The target is a bacterial GIY-YIG nuclease family protein: MTTEKRKQLKDAYRDRHPEMGVLFFRCTPTSETFLMSATDIPAKFNHLRFQLADGLCPNKRLQELWKEYGEAAFETGTVKTLKYDDPNADHTEDLELLLELCLLDDPSSQRLWK

The starting design is an 89-residue minibinder: SEELFKLVLEVIKEVIEKKFTNPQILRLVRAIMRANPKSGVRYEALAYILKSKFGLDYDAEELEKIFTGKSNKREALIILQKVKESLNQ

In silico complex, binder last:
């Protein structure tokens, strides 16, 4: 890989606009819904699914449900996206605000990360 | 103006602390105060609070225009007055 190609790949990665916002895991049999914010929702799903498969998810309840009912019993997706211009800016406070709003909008939901 | 927006939030916070004692709404108010002033999510959250706790039916787009518009101070002051009235009930 040439130096010019490597720079092009770094620039493209830096300028990515992944879907940002609030994701959910819902255990269909129990109706338990877990919410968390993410700057990169697809990447966060991949990470969480690997943790759940290995029994290493930090959320003990979600891990228990995953073991008991299996992946097929869960619905997953995006609750709400955060619109942003600069992917490299600090979106922490805006994401926390969005998460609070989503939790209020669904009183049966809970934070995935506590 | 951003000053009127912040004043409305401070009065809302006082009303919630004194009248409703609602920790979840207080967390939302504090989150609005920390968020980027240019963030549209602030107005979505304010709209939620005004509707659910004050019976004031504004959508986020209206609130953004009210608080960022240079010639629209009248409606912002009306919102402030209506929120303040809850302290006197």

The site is a largely helical surface where target leucines L97, L98, L101 and L104 lie among acidic E93, D94, E100 and D105. The binder meets it with helices 2 and 3 and their connecting loop. Every residue named here with a number of 80 or above is the target's, and the rest are the binder's. Each mutant is made from, and compared with, the best design so far, called the incumbent. Structures and binding effects alike are computed predictions, with no experimental measurements behind them.

Binder I25, in helix 2, rests against target L104, while loop residue A35 grazes E93, D94 and L97. Do you think I25N with A35I pushes predicted affinity up or down?

Down, a long way. The mutant cannot be placed reliably on the target, so the cause is uncertain. Asparagine may be a poor partner for leucine, or isoleucine may crowd the loop.

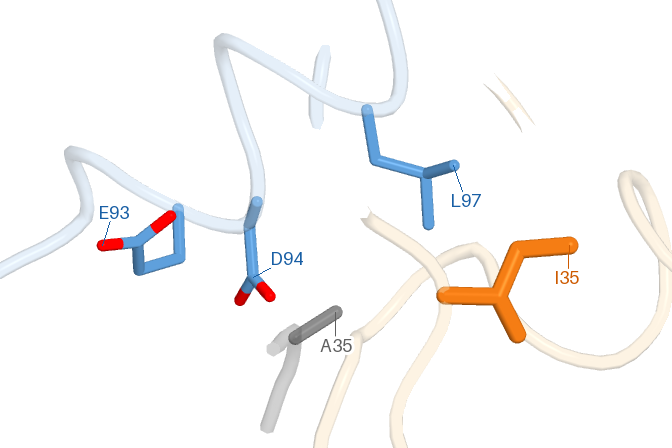
A35I is overlaid on the incumbent's pose near target E93, D94 and L97, with the old side chain gray, the new one orange and target residues blue. Each close-up shows one of several predicted models, with close polar atoms joined by dashes; only those that persist from model to model count as bonds in the text.

Binder F20, in a loop, has no lasting target contact, and I25 touches L104. Relative to the incumbent, would F20G with I25F be expected to raise or lower binding?

Raise it, most likely, and this mutant becomes the incumbent. G20 stays off the target, F25 lies against L104, and binder R27 and Y48 gain packing against E100 and D105, respectively. The broad ring may cover the leucine better, though neither edit is tested alone.

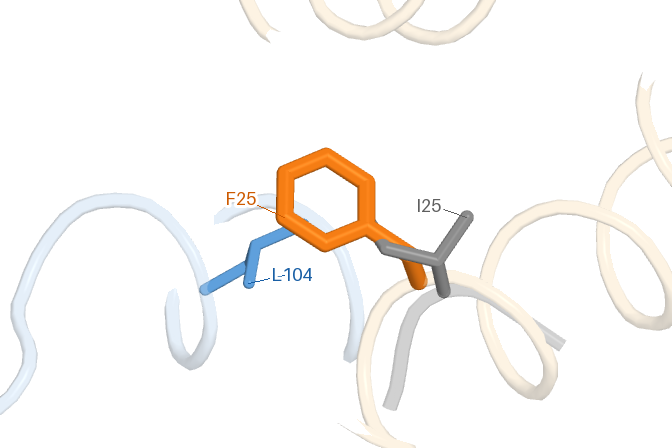
I25F is shown beside target L104.

Binder I32, in helix 2, and A35 both touch target L97. True or false: I32L with A35V weakens predicted binding.

True, and severely. Both new side chains meet L97, and V35 also reaches E93, but among other shifts binder N36 loses its backbone hydrogen bond to D94. The altered shapes may displace the loop.

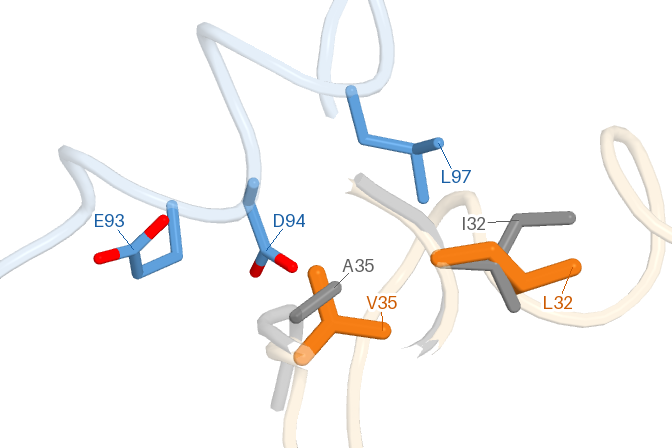
A35V and I32L appear with target E93, D94 and L97.

Binder F25 covers L104, and V41, in helix 3, nestles against L82, L97 and L98. Would F25M with V41I disrupt binding?

Yes, binding is predicted to weaken. I41 keeps the same partners, but M25 has no steady hold on L104, and binder Y48 leaves D105. Flexible methionine may settle less well than the ring, or isoleucine may be too large.

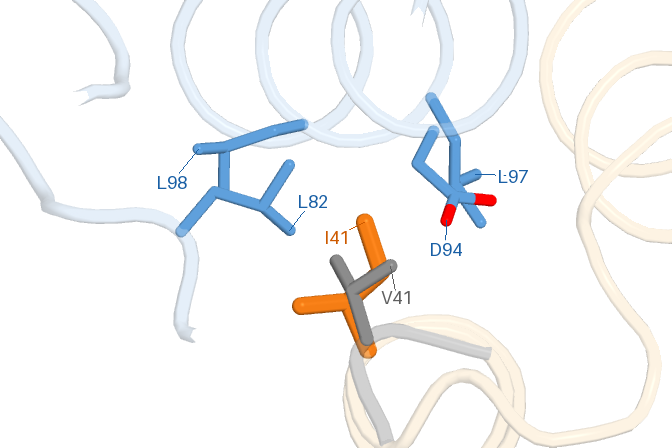
V41I is shown among target L82, D94, L97 and L98.

Binder loop residue N22 skims L104, while R34, in helix 2, forms a salt bridge with E93. In your view, does N22K with R34E move affinity up or down?

Sharply down, by prediction. K22 finds no stable partner, and E34 puts a negative charge beside E93. Turning attraction into repulsion is the likeliest explanation, although N22K may contribute.

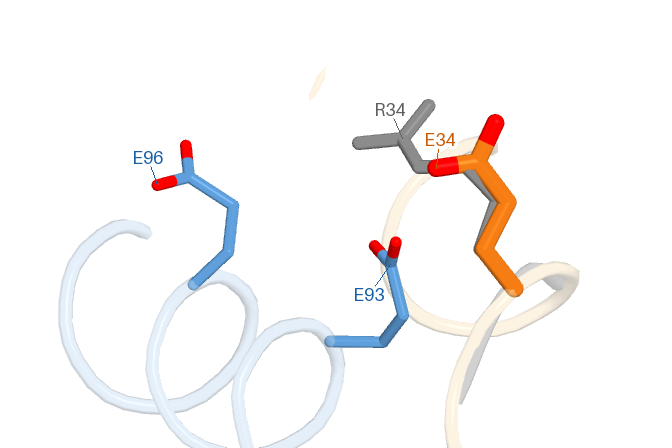
R34E appears with target E93 and E96.

Binder L28, in helix 2, contacts E100, L101 and L104, and V41 contacts L82, L97 and L98. Should L28V with V41A raise or lower modelled binding?

Raise it, most likely, so both edits carry forward into a new incumbent. V28 keeps the same partners, while A41 retains only L98. Binder Q24 gains hydrogen bonds to the side chain and backbone of E100, and binder A45 now meets L101. Smaller side chains may let the helices sit closer to the target.

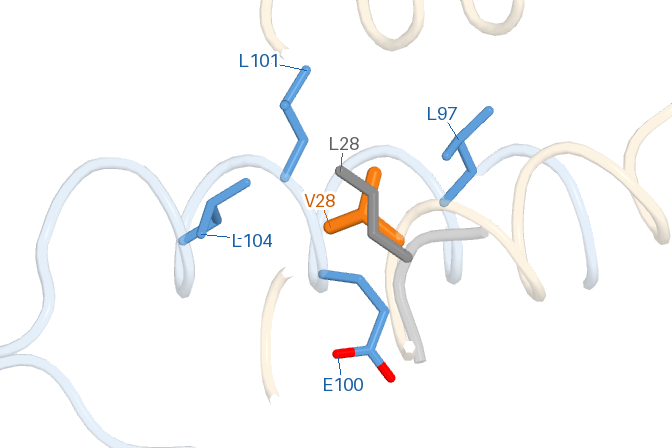
L28V is shown with target L97, E100, L101 and L104.

Binder A35 lightly brushes E93, D94 and L97, and A45, in helix 3, sits against L97 and L101. True or false: A35K with A45Q makes a weaker binder.

True, it is predicted to be far weaker, and no dependable bound arrangement emerges. Lysine would seem to suit the nearby acids, but there may be too little room for these longer side chains.

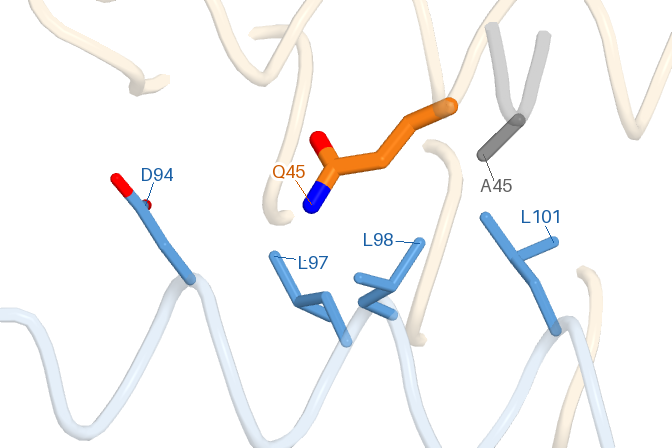
A45Q appears with target D94, L97, L98 and L101.

In binder helix 2, Q24 hydrogen-bonds to E100 and touches L103 and L104, while A31 rests on L97. Would Q24Y with A31Q disrupt binding?

Yes, predicted binding suffers badly, and the placement is too uncertain to read contacts from. Tyrosine may fail to reproduce glutamine's hydrogen bonds, or Q31 may bring unwelcome polar bulk against L97.

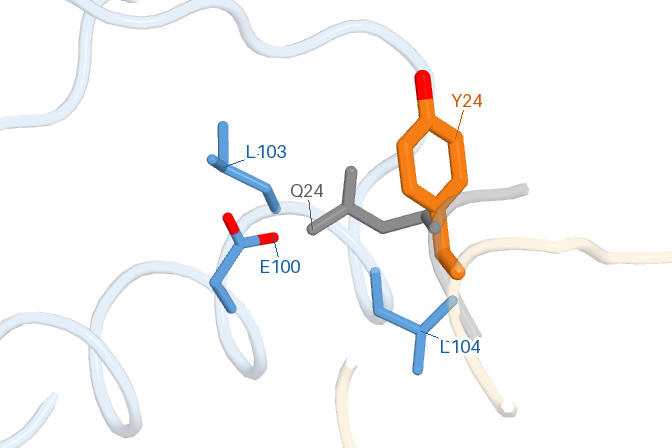
Q24Y is shown with target E100, L103 and L104.

Binder I32 leans on L97, which R42, in helix 3, only just reaches. Would you say I32T with R42Y sends affinity up or down?

Far down, in the computed result. T32 and Y42 each merely graze L97, and binder Q24 loses its hold on E100 and L103. Shorter, more polar threonine probably covers the leucine poorly, though tyrosine's bulk could also shift the binder.

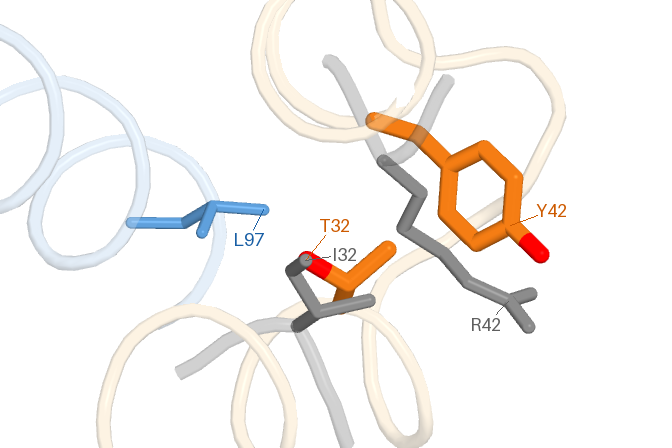
I32T and R42Y appear beside target L97.

Binder F25 lies on L104, and loop residue S39 has only glancing contact with L82 and D94. Compared with the incumbent, is F25R with S39Y expected to raise or lower binding?

Neither; predicted binding is about the same, and the incumbent stays. R25 still meets L104, presumably through its hydrocarbon stem. Y39 reaches target Y84, D85 and H91 and hydrogen-bonds to D85, which also forms a salt bridge with binder K38. These additions may be worth little, or may offset a cost at position 25.

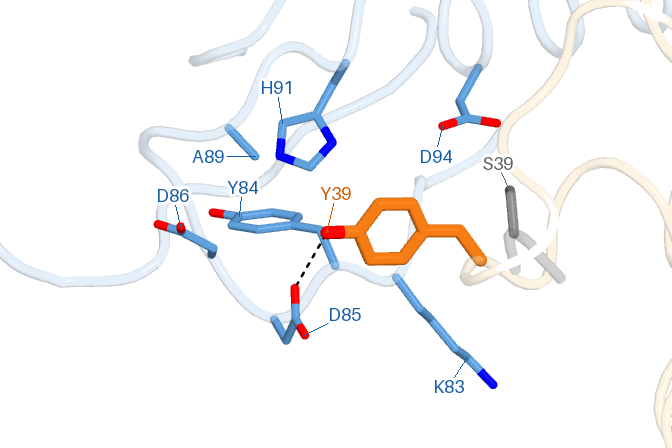
S39Y is shown with target residues including Y84, D85, H91 and D94.

Binder A35 sits at the fringe of E93, D94 and L97, and A45 abuts L97 and L101. True or false: A35R with A45W weakens binding.

True, modelled binding becomes much weaker. R35 forms salt bridges with E93 and D94, and W45 spreads over L97, E100, L101 and L104. Yet binder Q24 loses L103, L104 and its bond to the E100 backbone. The large side chains may prop the helices away, costing more than the new contacts repay.

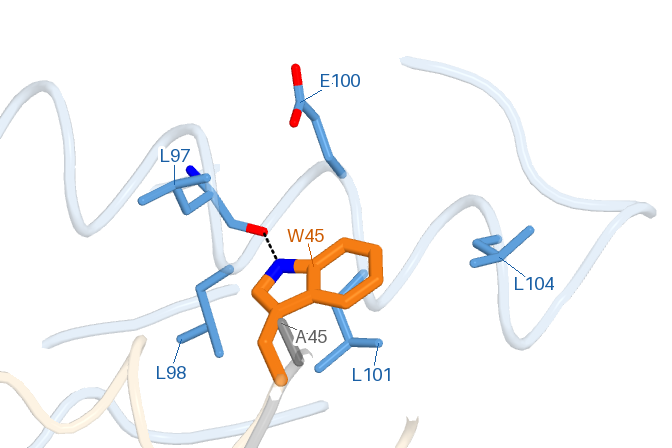
A45W appears with target L97, L98, E100, L101 and L104.

Binder R34 pairs with the charge of E93, and A41 touches L98. Would R34D with A41S disrupt binding?

Yes, the predicted loss is large, and no trustworthy pose remains. Aspartate probably repels E93, as suspected for glutamate earlier, and serine's hydroxyl may be ill suited to the leucine surface.

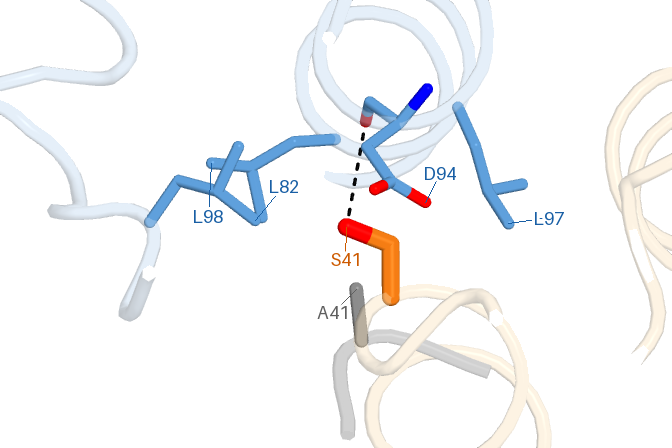
A41S is shown among target L82, D94, L97 and L98.

Binder R27, in helix 2, forms a salt bridge with E100 but lies near the like charge of target R111, while R42 skims L97. What is your guess: does R27K with R42A push affinity up or down?

Neither direction, it seems from the prediction, so the incumbent is kept. K27 touches E100 without the salt bridge or the close approach to R111, changes that may cancel. A42 still skims L97, suggesting that arginine adds little there.

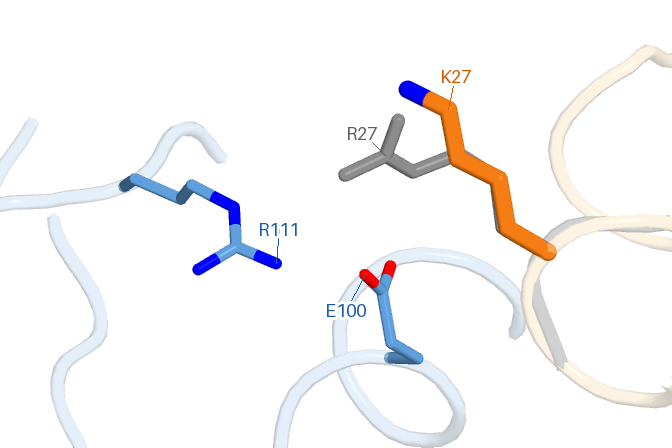
R27K appears with target E100 and R111.

Binder Q24 engages E100, L103 and L104, whereas R42 hardly meets L97. Relative to the incumbent, would Q24H with R42F be expected to raise or lower binding?

Lower it, most likely by a wide margin. No reliable complex is available to explain why. Histidine may miss the bonds glutamine makes, or a ring at position 42 may fit poorly.

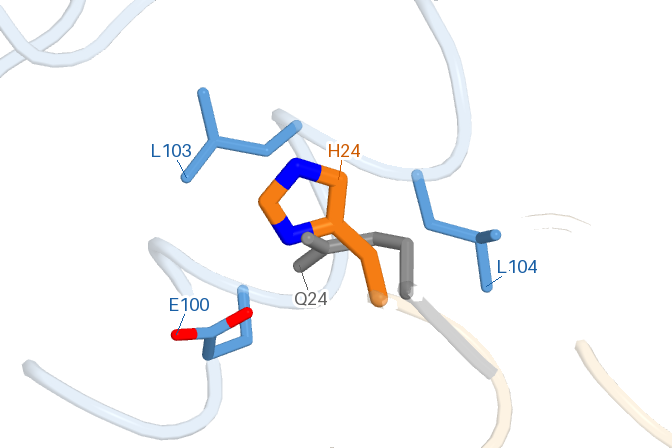
Q24H is shown with target E100, L103 and L104.

Binder V28 fits against E100, L101 and L104, and A45 against L97 and L101. True or false: V28M with A45L gives a weaker binder.

True, far weaker by prediction, with no settled position on the target. Both replacements are hydrophobic, so excess size is a more plausible problem than polarity.

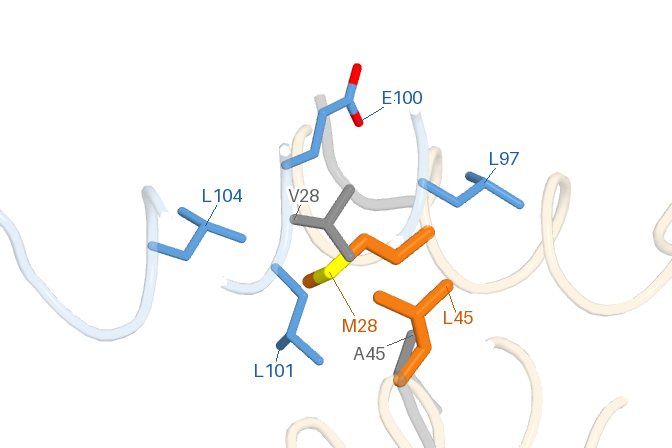
V28M and A45L appear with target L97, E100, L101 and L104.

Binder I32 and A45 share target L97, and A45 also meets L101. Would I32E with A45K disrupt binding?

Yes, computed binding falls steeply, and the mutant has no convincing bound placement. Burying charges against leucines would probably strip them of water with little in return.

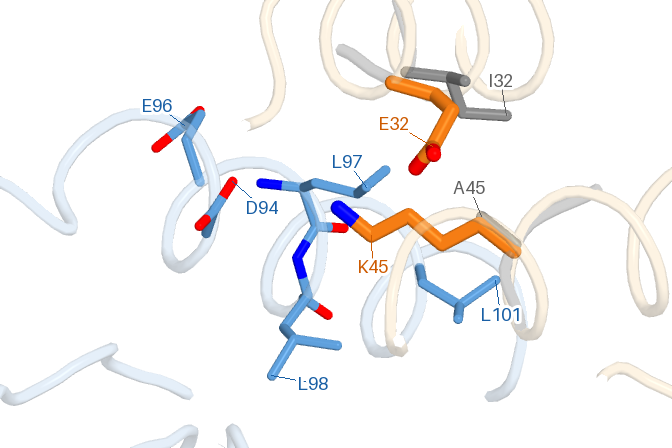
A45K and I32E are overlaid on the incumbent's pose with target D94, E96, L97, L98 and L101.

The best design carries F20G, I25F, L28V and V41A, and is predicted to bind far better than the start, with a confidently modelled interface: SEELFKLVLEVIKEVIEKKGTNPQFLRVVRAIMRANPKSGARYEALAYILKSKFGLDYDAEELEKIFTGKSNKREALIILQKVKESLNQ

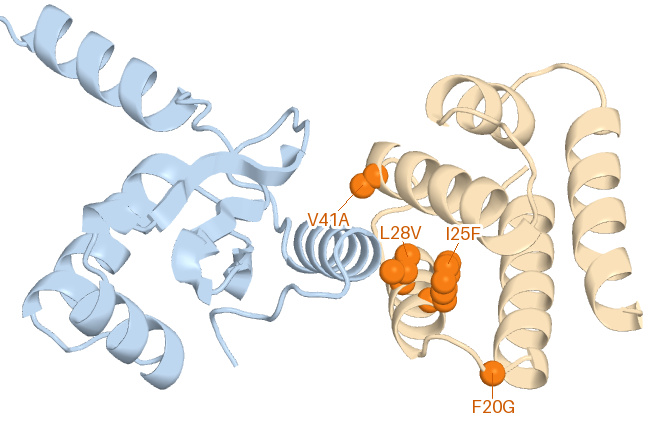
The whole final complex shows the target in pale blue and the binder in pale orange, with side chains that differ from the start as orange spheres.

The predictions favor a compact hydrophobic face against the target's leucines, although paired edits leave each position's preference an inference. On the binder, that means valine at 28, isoleucine at 32, and alanine at 31, 41 and 45, with F25 and Y48 covering L104 and a small residue at loop position 35. Around this core, they favor Q24 hydrogen-bonding to E100, a positive R34 opposite E93, and the N36 backbone bonding to D94.

They disfavor acids at binder position 34, rings at 24, polar or charged groups in the core, and added bulk at 35 or 45. Extra contacts alone bring no assured gain in predicted binding, and a close fit appears to matter more.